A tryptophan set in a loop, with two tyrosines close by in the sequence, marks the site considered here on an MmcQ/YjbR family DNA-binding protein from Bacilli. The site also holds further tryptophans, a loop histidine and several basic side chains, and its partner is a helical minibinder of 69 residues. Nothing here rests on a binding measurement: every structure and every effect is predicted.

Target sequence: MVTREKVFAFVEENYNVTPDYPWKTYSNYAALRHNNNEKWFGLIMDITKDKLGLTGYEKIDVLNLKVRKEFIGPLRQKKGIYQAYHMDKSNWVSINLSEVNSMNQIKDLVAESYELTM

Starting binder: DILEEVEEKLENENLDKDDISEILMALLPVAGPEIKEKIDKVYDSLDELSAEELREIAKELLEEIKEEQ

Predicted starting complex, target first:
Amino acid sequence: MVTREKVFAFVEENYNVTPDYPWKTYSNYAALRHNNNEKWFGLIMDITKDKLGLTGYEKIDVLNLKVRKEFIGPLRQKKGIYQAYHMDKSNWVSINLSEVNSMNQIKDLVAESYELTM
Amino acid sequence: DILEEVEEKLENENLDKDDISEILMALLPVAGPEIKEKIDKVYDSLDELSAEELREIAKELLEEIKEEQ
Repeated sequence: MVTREKVFAFVEENYNVTPDYPWKTYSNYAALRHNNNEKWFGLIMDITKDKLGLTGYEKIDVLNLKVRKEFIGPLRQKKGIYQAYHMDKSNWVSINLSEVNSMNQIKDLVAESYELTM
Repeated sequence: DILEEVEEKLENENLDKDDISEILMALLPVAGPEIKEKIDKVYDSLDELSAEELREIAKELLEEIKEEQ
């Protein structure tokens, strides 16, 4: 299963990025920012799963990634990918990390989000 | 002071929608229940409004929060 720590390890290894925690009240909300312009390319939130429209109130880690508008529909058909929570739904998706088996399943989406936000 | 920080950020006319999303998250903990509901509705409308429209809405919400204090 993918954890936020595996995502953090991936972005540190590939982009030399460490997470930023800009909200004191939401102390586990982690922003993944470009080093040169501080724009988000990823956001991890610990939210209850009902925020994604799922049944139940279990806490999950969600990763928001920017994607191309034309891919929103197809991506939201995939297991674990949902309408974005707290981001522009026409440019972002939310990924329930507990539904992802390995970083290999999402690494290309992370890379695309990084490139789209340069 | 979070309200002063947000007010300064909102004077930037070049904020994008991702910047507005970040600002709205900073306001949620200090907003009363009625204003929290308004912020939730703004999040639901991020794809329907321009960044400038969202910036103006965030300014209005900030002033409402100040009046609650």

The binder's second helix lies against target Trp23, Trp40 and Trp92, and its third meets the target loop carrying His86. Each mutant is made from the best design so far, called the template, and is compared with it.

Asp16Tyr replaces a binder loop residue that forms a salt bridge with target Lys39. The mutant is predicted to bind far worse, and the model cannot place it on the target with confidence. Loss of the charge pair is a plausible cause.

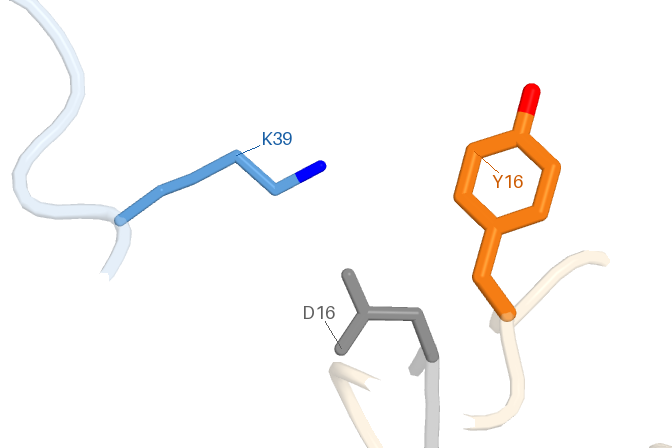
Asp16Tyr beside target Lys39, with the old side chain in gray, the new one in orange and the target in blue. In every panel, a dashed line is a polar contact in that particular model; the text counts only contacts that most of the models share.

Pro29Ala alters a second-helix residue that rests on target Thr25 and Tyr26. Predicted binding is better, and this mutant becomes the template. Ala29 packs against target Trp23 and Tyr26, and its backbone hydrogen-bonds to Thr25. Elsewhere, binder Asp18 pairs with target Lys66, binder Leu28 reaches target Tyr26, and binder Asp40 hydrogen-bonds to target His86, while binder Lys17 loses a salt bridge and Glu22 a backbone hydrogen bond. Removing the proline ring probably lets the helix settle more comfortably against the target.

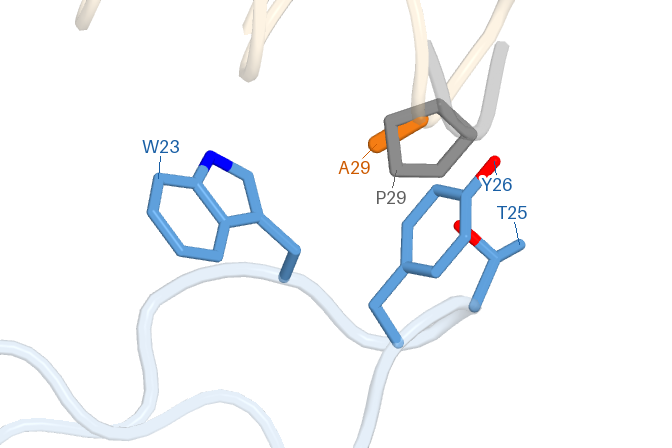
Pro29Ala with target Trp23, Thr25 and Tyr26, the old binder laid onto the new pose.

In Asp18Ile + Ala26Met, the outgoing aspartate pairs with target Lys66 and hydrogen-bonds to Trp92, while the alanine only grazes target Trp23. By the model, this mutant is far less likely to bind. Ile18 still lies on Trp92 but makes neither polar bond, and Met26 gains no real hold. The lost bonds may explain the result, though the edits are not separated.

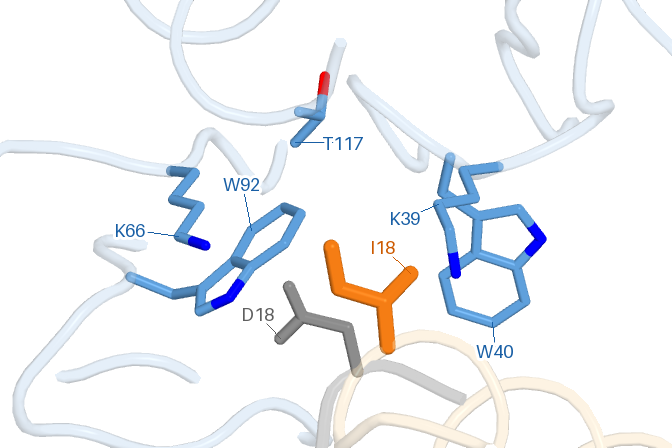
Asp18Ile among target Lys39, Trp40, Lys66 and Trp92.

Met25Leu + Asp40Asn changes a methionine nestled against target Trp23, Tyr26 and Tyr29, and the aspartate bonded to target His86. The pair is predicted to bind worse. Both new residues keep the same partners, so the contacts leave the decline unexplained.

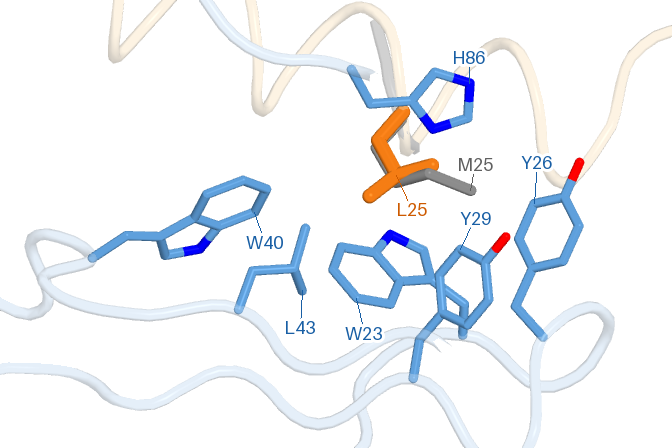
Met25Leu with target Trp23, Tyr26, Tyr29 and His86.

Met25Trp puts an indole in place of that methionine among the three target rings. Binding becomes much less likely, by the model. Trp25 spreads over target Pro22, Trp23, Tyr29, Trp40, Leu43 and Met45, but leaves Tyr26. Touching more residues need not mean fitting better, and the rigid double ring may be too bulky here.

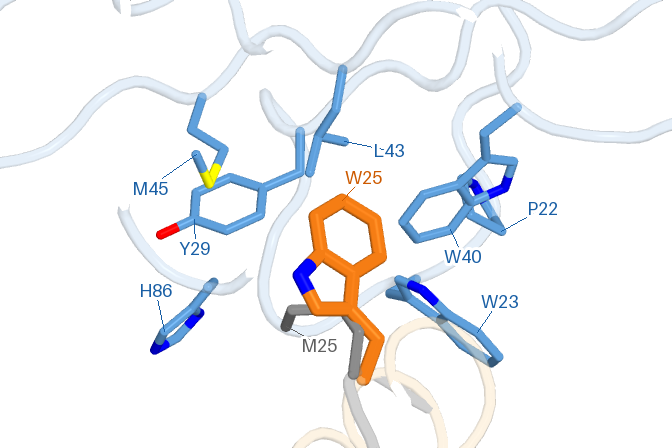
Met25Trp with target Pro22, Trp23, Tyr29, Trp40, Leu43 and Met45.

Tyr43Trp + Leu46Lys edits the third helix, where the tyrosine leans on target His86 and the leucine on target Met87 and Asp88. The mutant is predicted to bind far worse, and no reliable complex emerges. An oversized ring, a charge in place of a nonpolar contact, or both could be responsible.

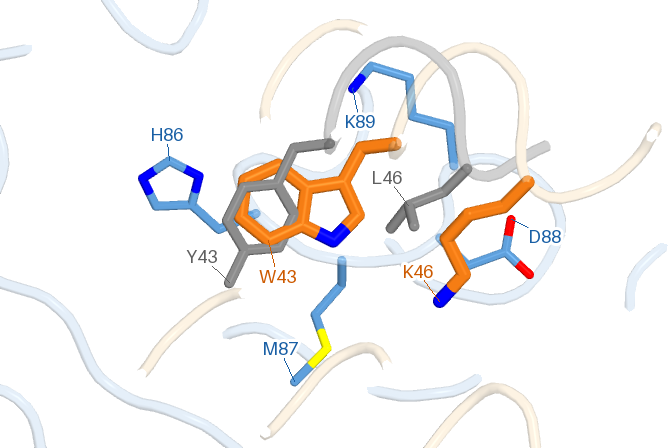
Tyr43Trp + Leu46Lys beside target His86, Met87, Asp88 and Lys89.

Tyr43Ser removes the ring that lies against target His86. This mutant is less likely to bind, by the model. Ser43 still touches the histidine and even hydrogen-bonds to it, while binder Met25 trades target Tyr26 for His86. A small hydroxyl group seems a poor substitute for a broad aromatic face.

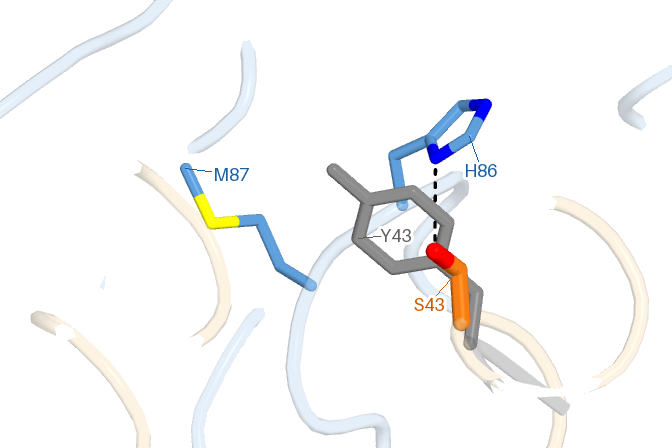
Tyr43Ser beside target His86 and Met87.

Glu22Arg reverses the charge of a residue that pairs with target Arg33 and hydrogen-bonds to Trp40. Predicted binding is far worse. Arg22 retains only the packing against Trp40, and the bridge from binder Asp16 to target Lys39 also disappears. This basic patch probably repels another cation.

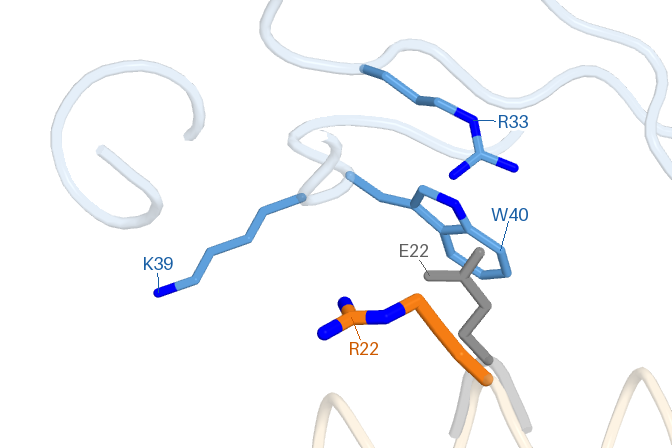
Glu22Arg with target Arg33, Lys39 and Trp40.

Ala26Asp places a carboxylate where the alanine scarcely reaches target Trp23. The mutant is predicted to bind better and becomes the template, retaining Ala29. Asp26 hydrogen-bonds to Trp23 with no other change in contacts. The gain likely comes from giving the indole NH an acceptor.

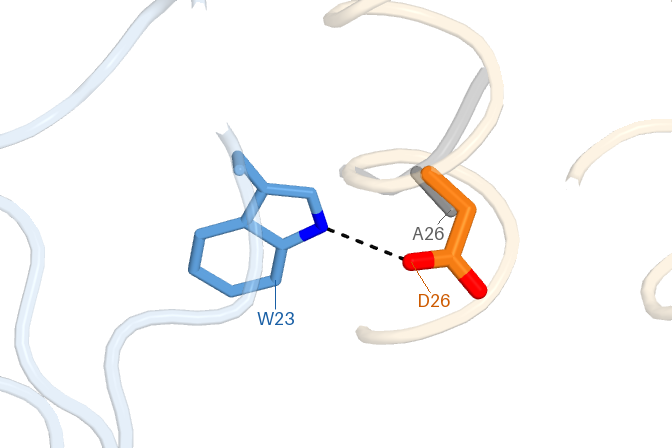
Ala26Asp beside target Trp23.

Leu28Phe enlarges a side chain resting on target Tyr26. Predicted binding is about the same, and the template keeps leucine. Phe28 also reaches target His86, and binder Asp44 pairs with target Lys89, but these additions apparently bring little net benefit.

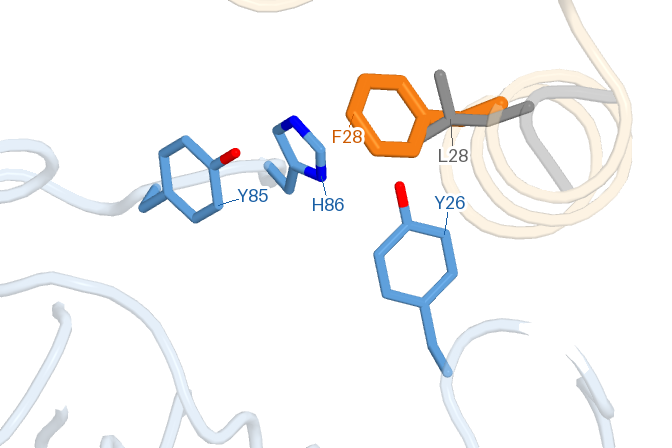
Leu28Phe with target Tyr26, Tyr85 and His86.

Met25His + Tyr43Phe replaces the methionine against target Trp23, Tyr26 and Tyr29, and takes the hydroxyl off the ring on target His86. By the model, the mutant is more likely to bind, and both edits enter the template. His25 packs against target Trp23, Trp40, Leu43 and His86 and hydrogen-bonds to the His86 backbone. Phe43 keeps the ring contact, while binder Glu22 loses its hydrogen bond to target Trp40. A compact ring with a polar edge may suit position 25, but neither edit can be credited alone.

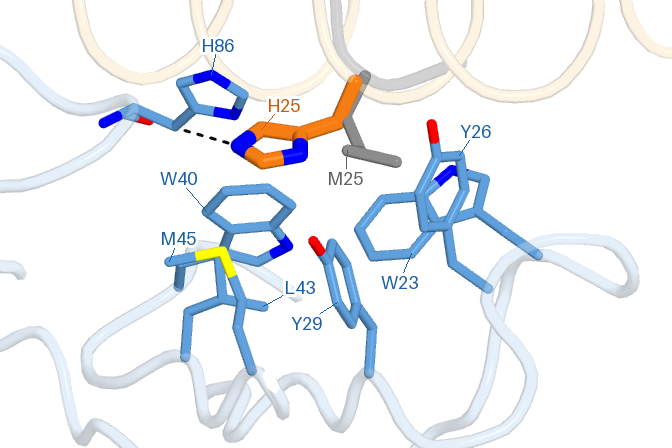
Met25His among target Trp23, Tyr26, Tyr29, Trp40, Leu43 and His86.

Phe43Ser strips away the phenyl ring lying on target His86. The mutant is predicted to bind much worse, with no dependable placement on the target. As with Tyr43Ser, the likely cause is the missing aromatic surface.

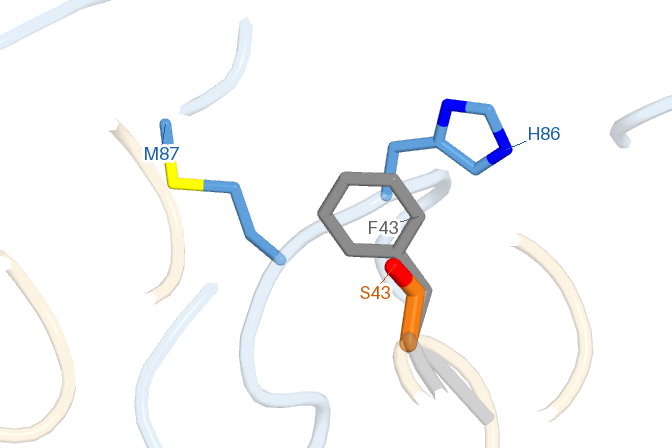
Phe43Ser with target His86 and Met87, the mutant laid onto the template's pose.

Asp26Leu + Asp44His replaces two carboxylates, one bonded to target Trp23 and one just brushing target Lys89. The model makes binding far less likely. Leu26 only skims target Pro22 and Trp23, His44 finds no lasting partner, and binder Glu22 loses its bridge to target Arg33. The lost polar bonds may be to blame, as may the reduced negative charge facing a basic site.

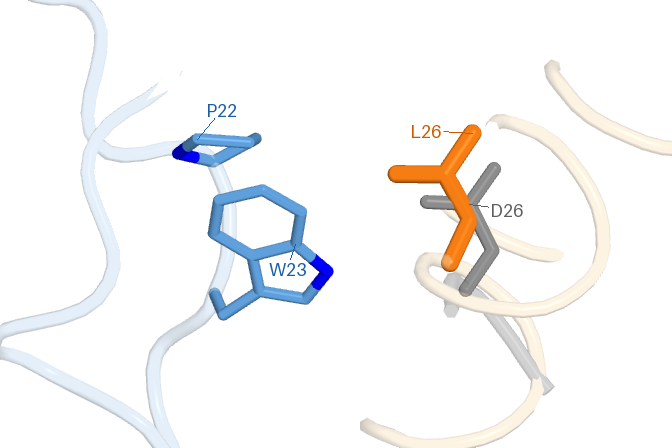
Asp26Leu beside target Pro22 and Trp23.

Leu46Met exchanges the side chain lying on target Met87 and Asp88. The mutant is about as likely to bind as the template, by the model, and is not carried forward. Met46 touches only Asp88, with which binder Lys17 regains a salt bridge. Either nonpolar side chain seems acceptable here.

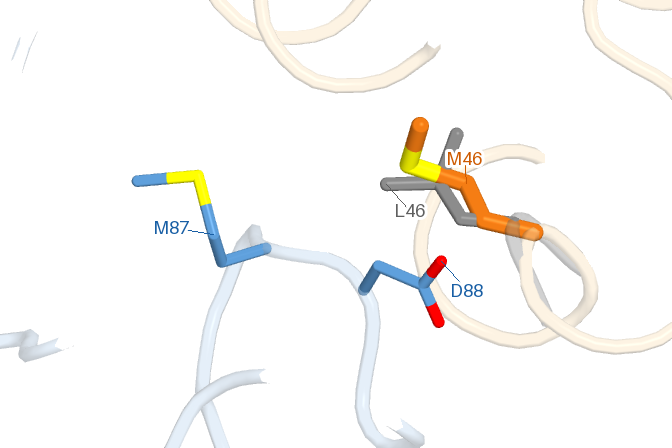
Leu46Met beside target Met87 and Asp88.

Ala29Ile adds bulk where the alanine meets target Trp23 and Tyr26 and bonds through its backbone to Thr25. It is predicted to bind far worse. Ile29 touches both rings but lacks the hydrogen bond, and binder Leu28 parts from target Tyr26. Together with the proline result, this suggests a close approach best served by a small, helix-favoring residue.

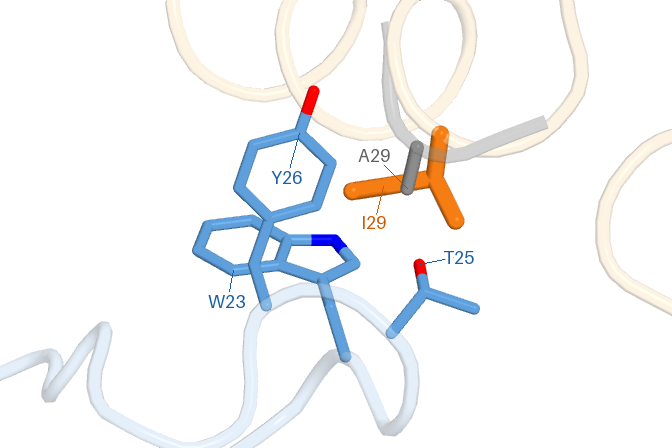
Ala29Ile with target Trp23, Thr25 and Tyr26.

Leu28Ile + Phe43Tyr alters the leucine on target Tyr26 and the ring on target His86. Binding is far less likely, by the model. Ile28 hardly reaches Tyr26, whereas Tyr43 stays on His86. Earlier templates carry Tyr43, which casts suspicion on the β-branched isoleucine, but the hydroxyl could also be costly alongside binder His25.

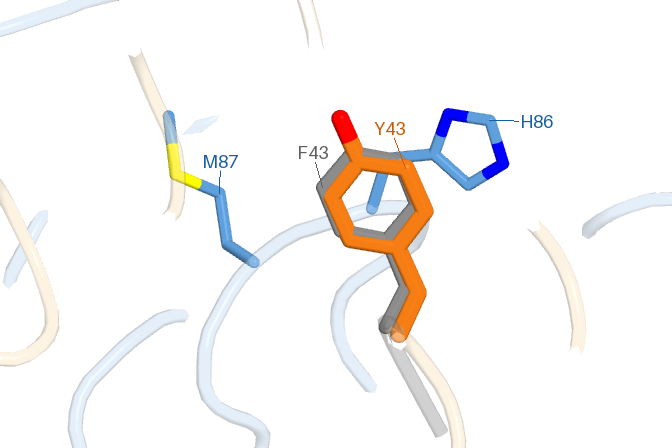
Phe43Tyr beside target His86 and Met87.

His25Leu + Asp47Gln replaces the histidine lodged among target Trp23, Trp40, Leu43 and His86, and an aspartate touching target Lys89. The mutant is predicted to bind worse. Gln47 keeps its contact, but Leu25 loses target Leu43 and the bond to the His86 backbone, and binder Asp40 also lets go of His86. Weaker hydrogen bonding around that histidine is a reasonable explanation.

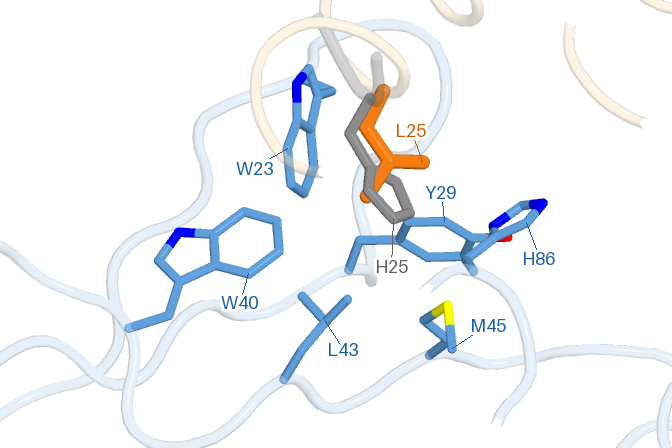
His25Leu among target Trp23, Trp40, Leu43 and His86.

Asp16Tyr + His25Ile changes the partner of target Lys39 and the histidine bonded to the backbone of target His86. Predicted binding is far worse. Tyr16 makes no stable contact, and Ile25 sits among target Trp23, Tyr26, Tyr29 and Trp40 without the hydrogen bond. Binder Asp18 and Asp19 also lose target Trp92 and Lys39, respectively. Since Asp16Tyr alone is very damaging in the starting design, the isoleucine's share is uncertain.

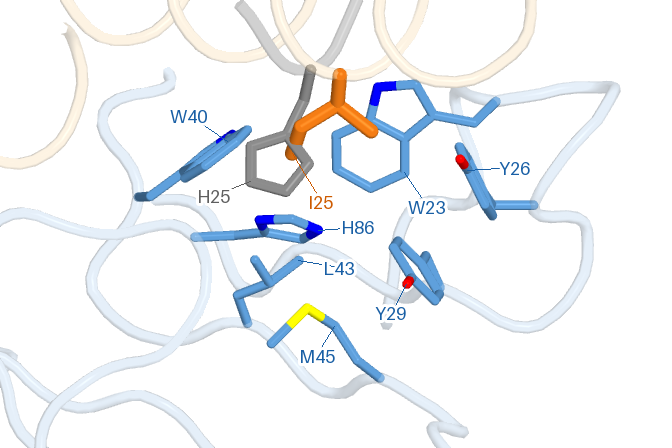
His25Ile among target Trp23, Tyr26, Tyr29, Trp40 and His86.

The best design overall carries Met25His + Ala26Asp + Pro29Ala + Tyr43Phe. It is predicted to bind far better than the starting binder, and its interface is modelled with confidence.

Final binder: DILEEVEEKLENENLDKDDISEILHDLLAVAGPEIKEKIDKVFDSLDELSAEELREIAKELLEEIKEEQ

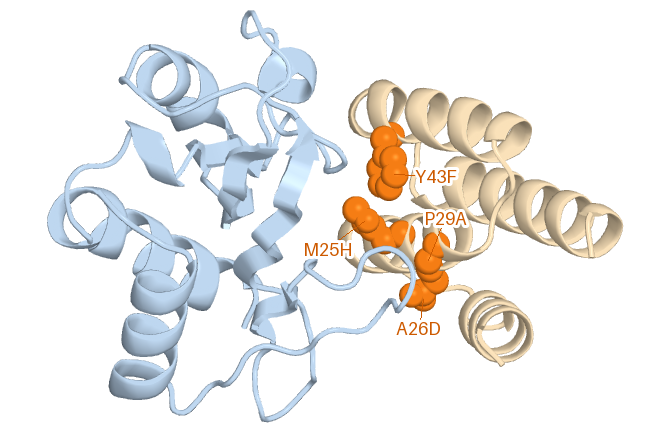
The whole final complex, with the target in pale blue, the binder in pale orange and the side chains that differ from the start as orange spheres.

The predictions favor a binder that presents acids to this target's basic patch: Asp16 and Asp19 for target Lys39, Asp18 for target Lys66 and Trp92, and Glu22 for target Arg33. Around target Trp23, they favor a hydrogen-bond acceptor at binder position 26 and a small alanine at 29, each supported by a single edit. Histidine is preferred at binder position 25, where it both packs and bonds to the target backbone, though that evidence comes from paired edits. Binder position 43 does best with a six-membered aromatic ring against target His86, while 28 accepts leucine or phenylalanine and 46 leucine or methionine.

The changes to avoid, by the model, are removing or reversing the interface acids, putting tryptophan at binder position 25, placing proline or isoleucine at 29, and shrinking 43 to serine. Complementary charge, well-placed hydrogen bonds and side chains of fitting size appear to matter more here than the breadth of contact.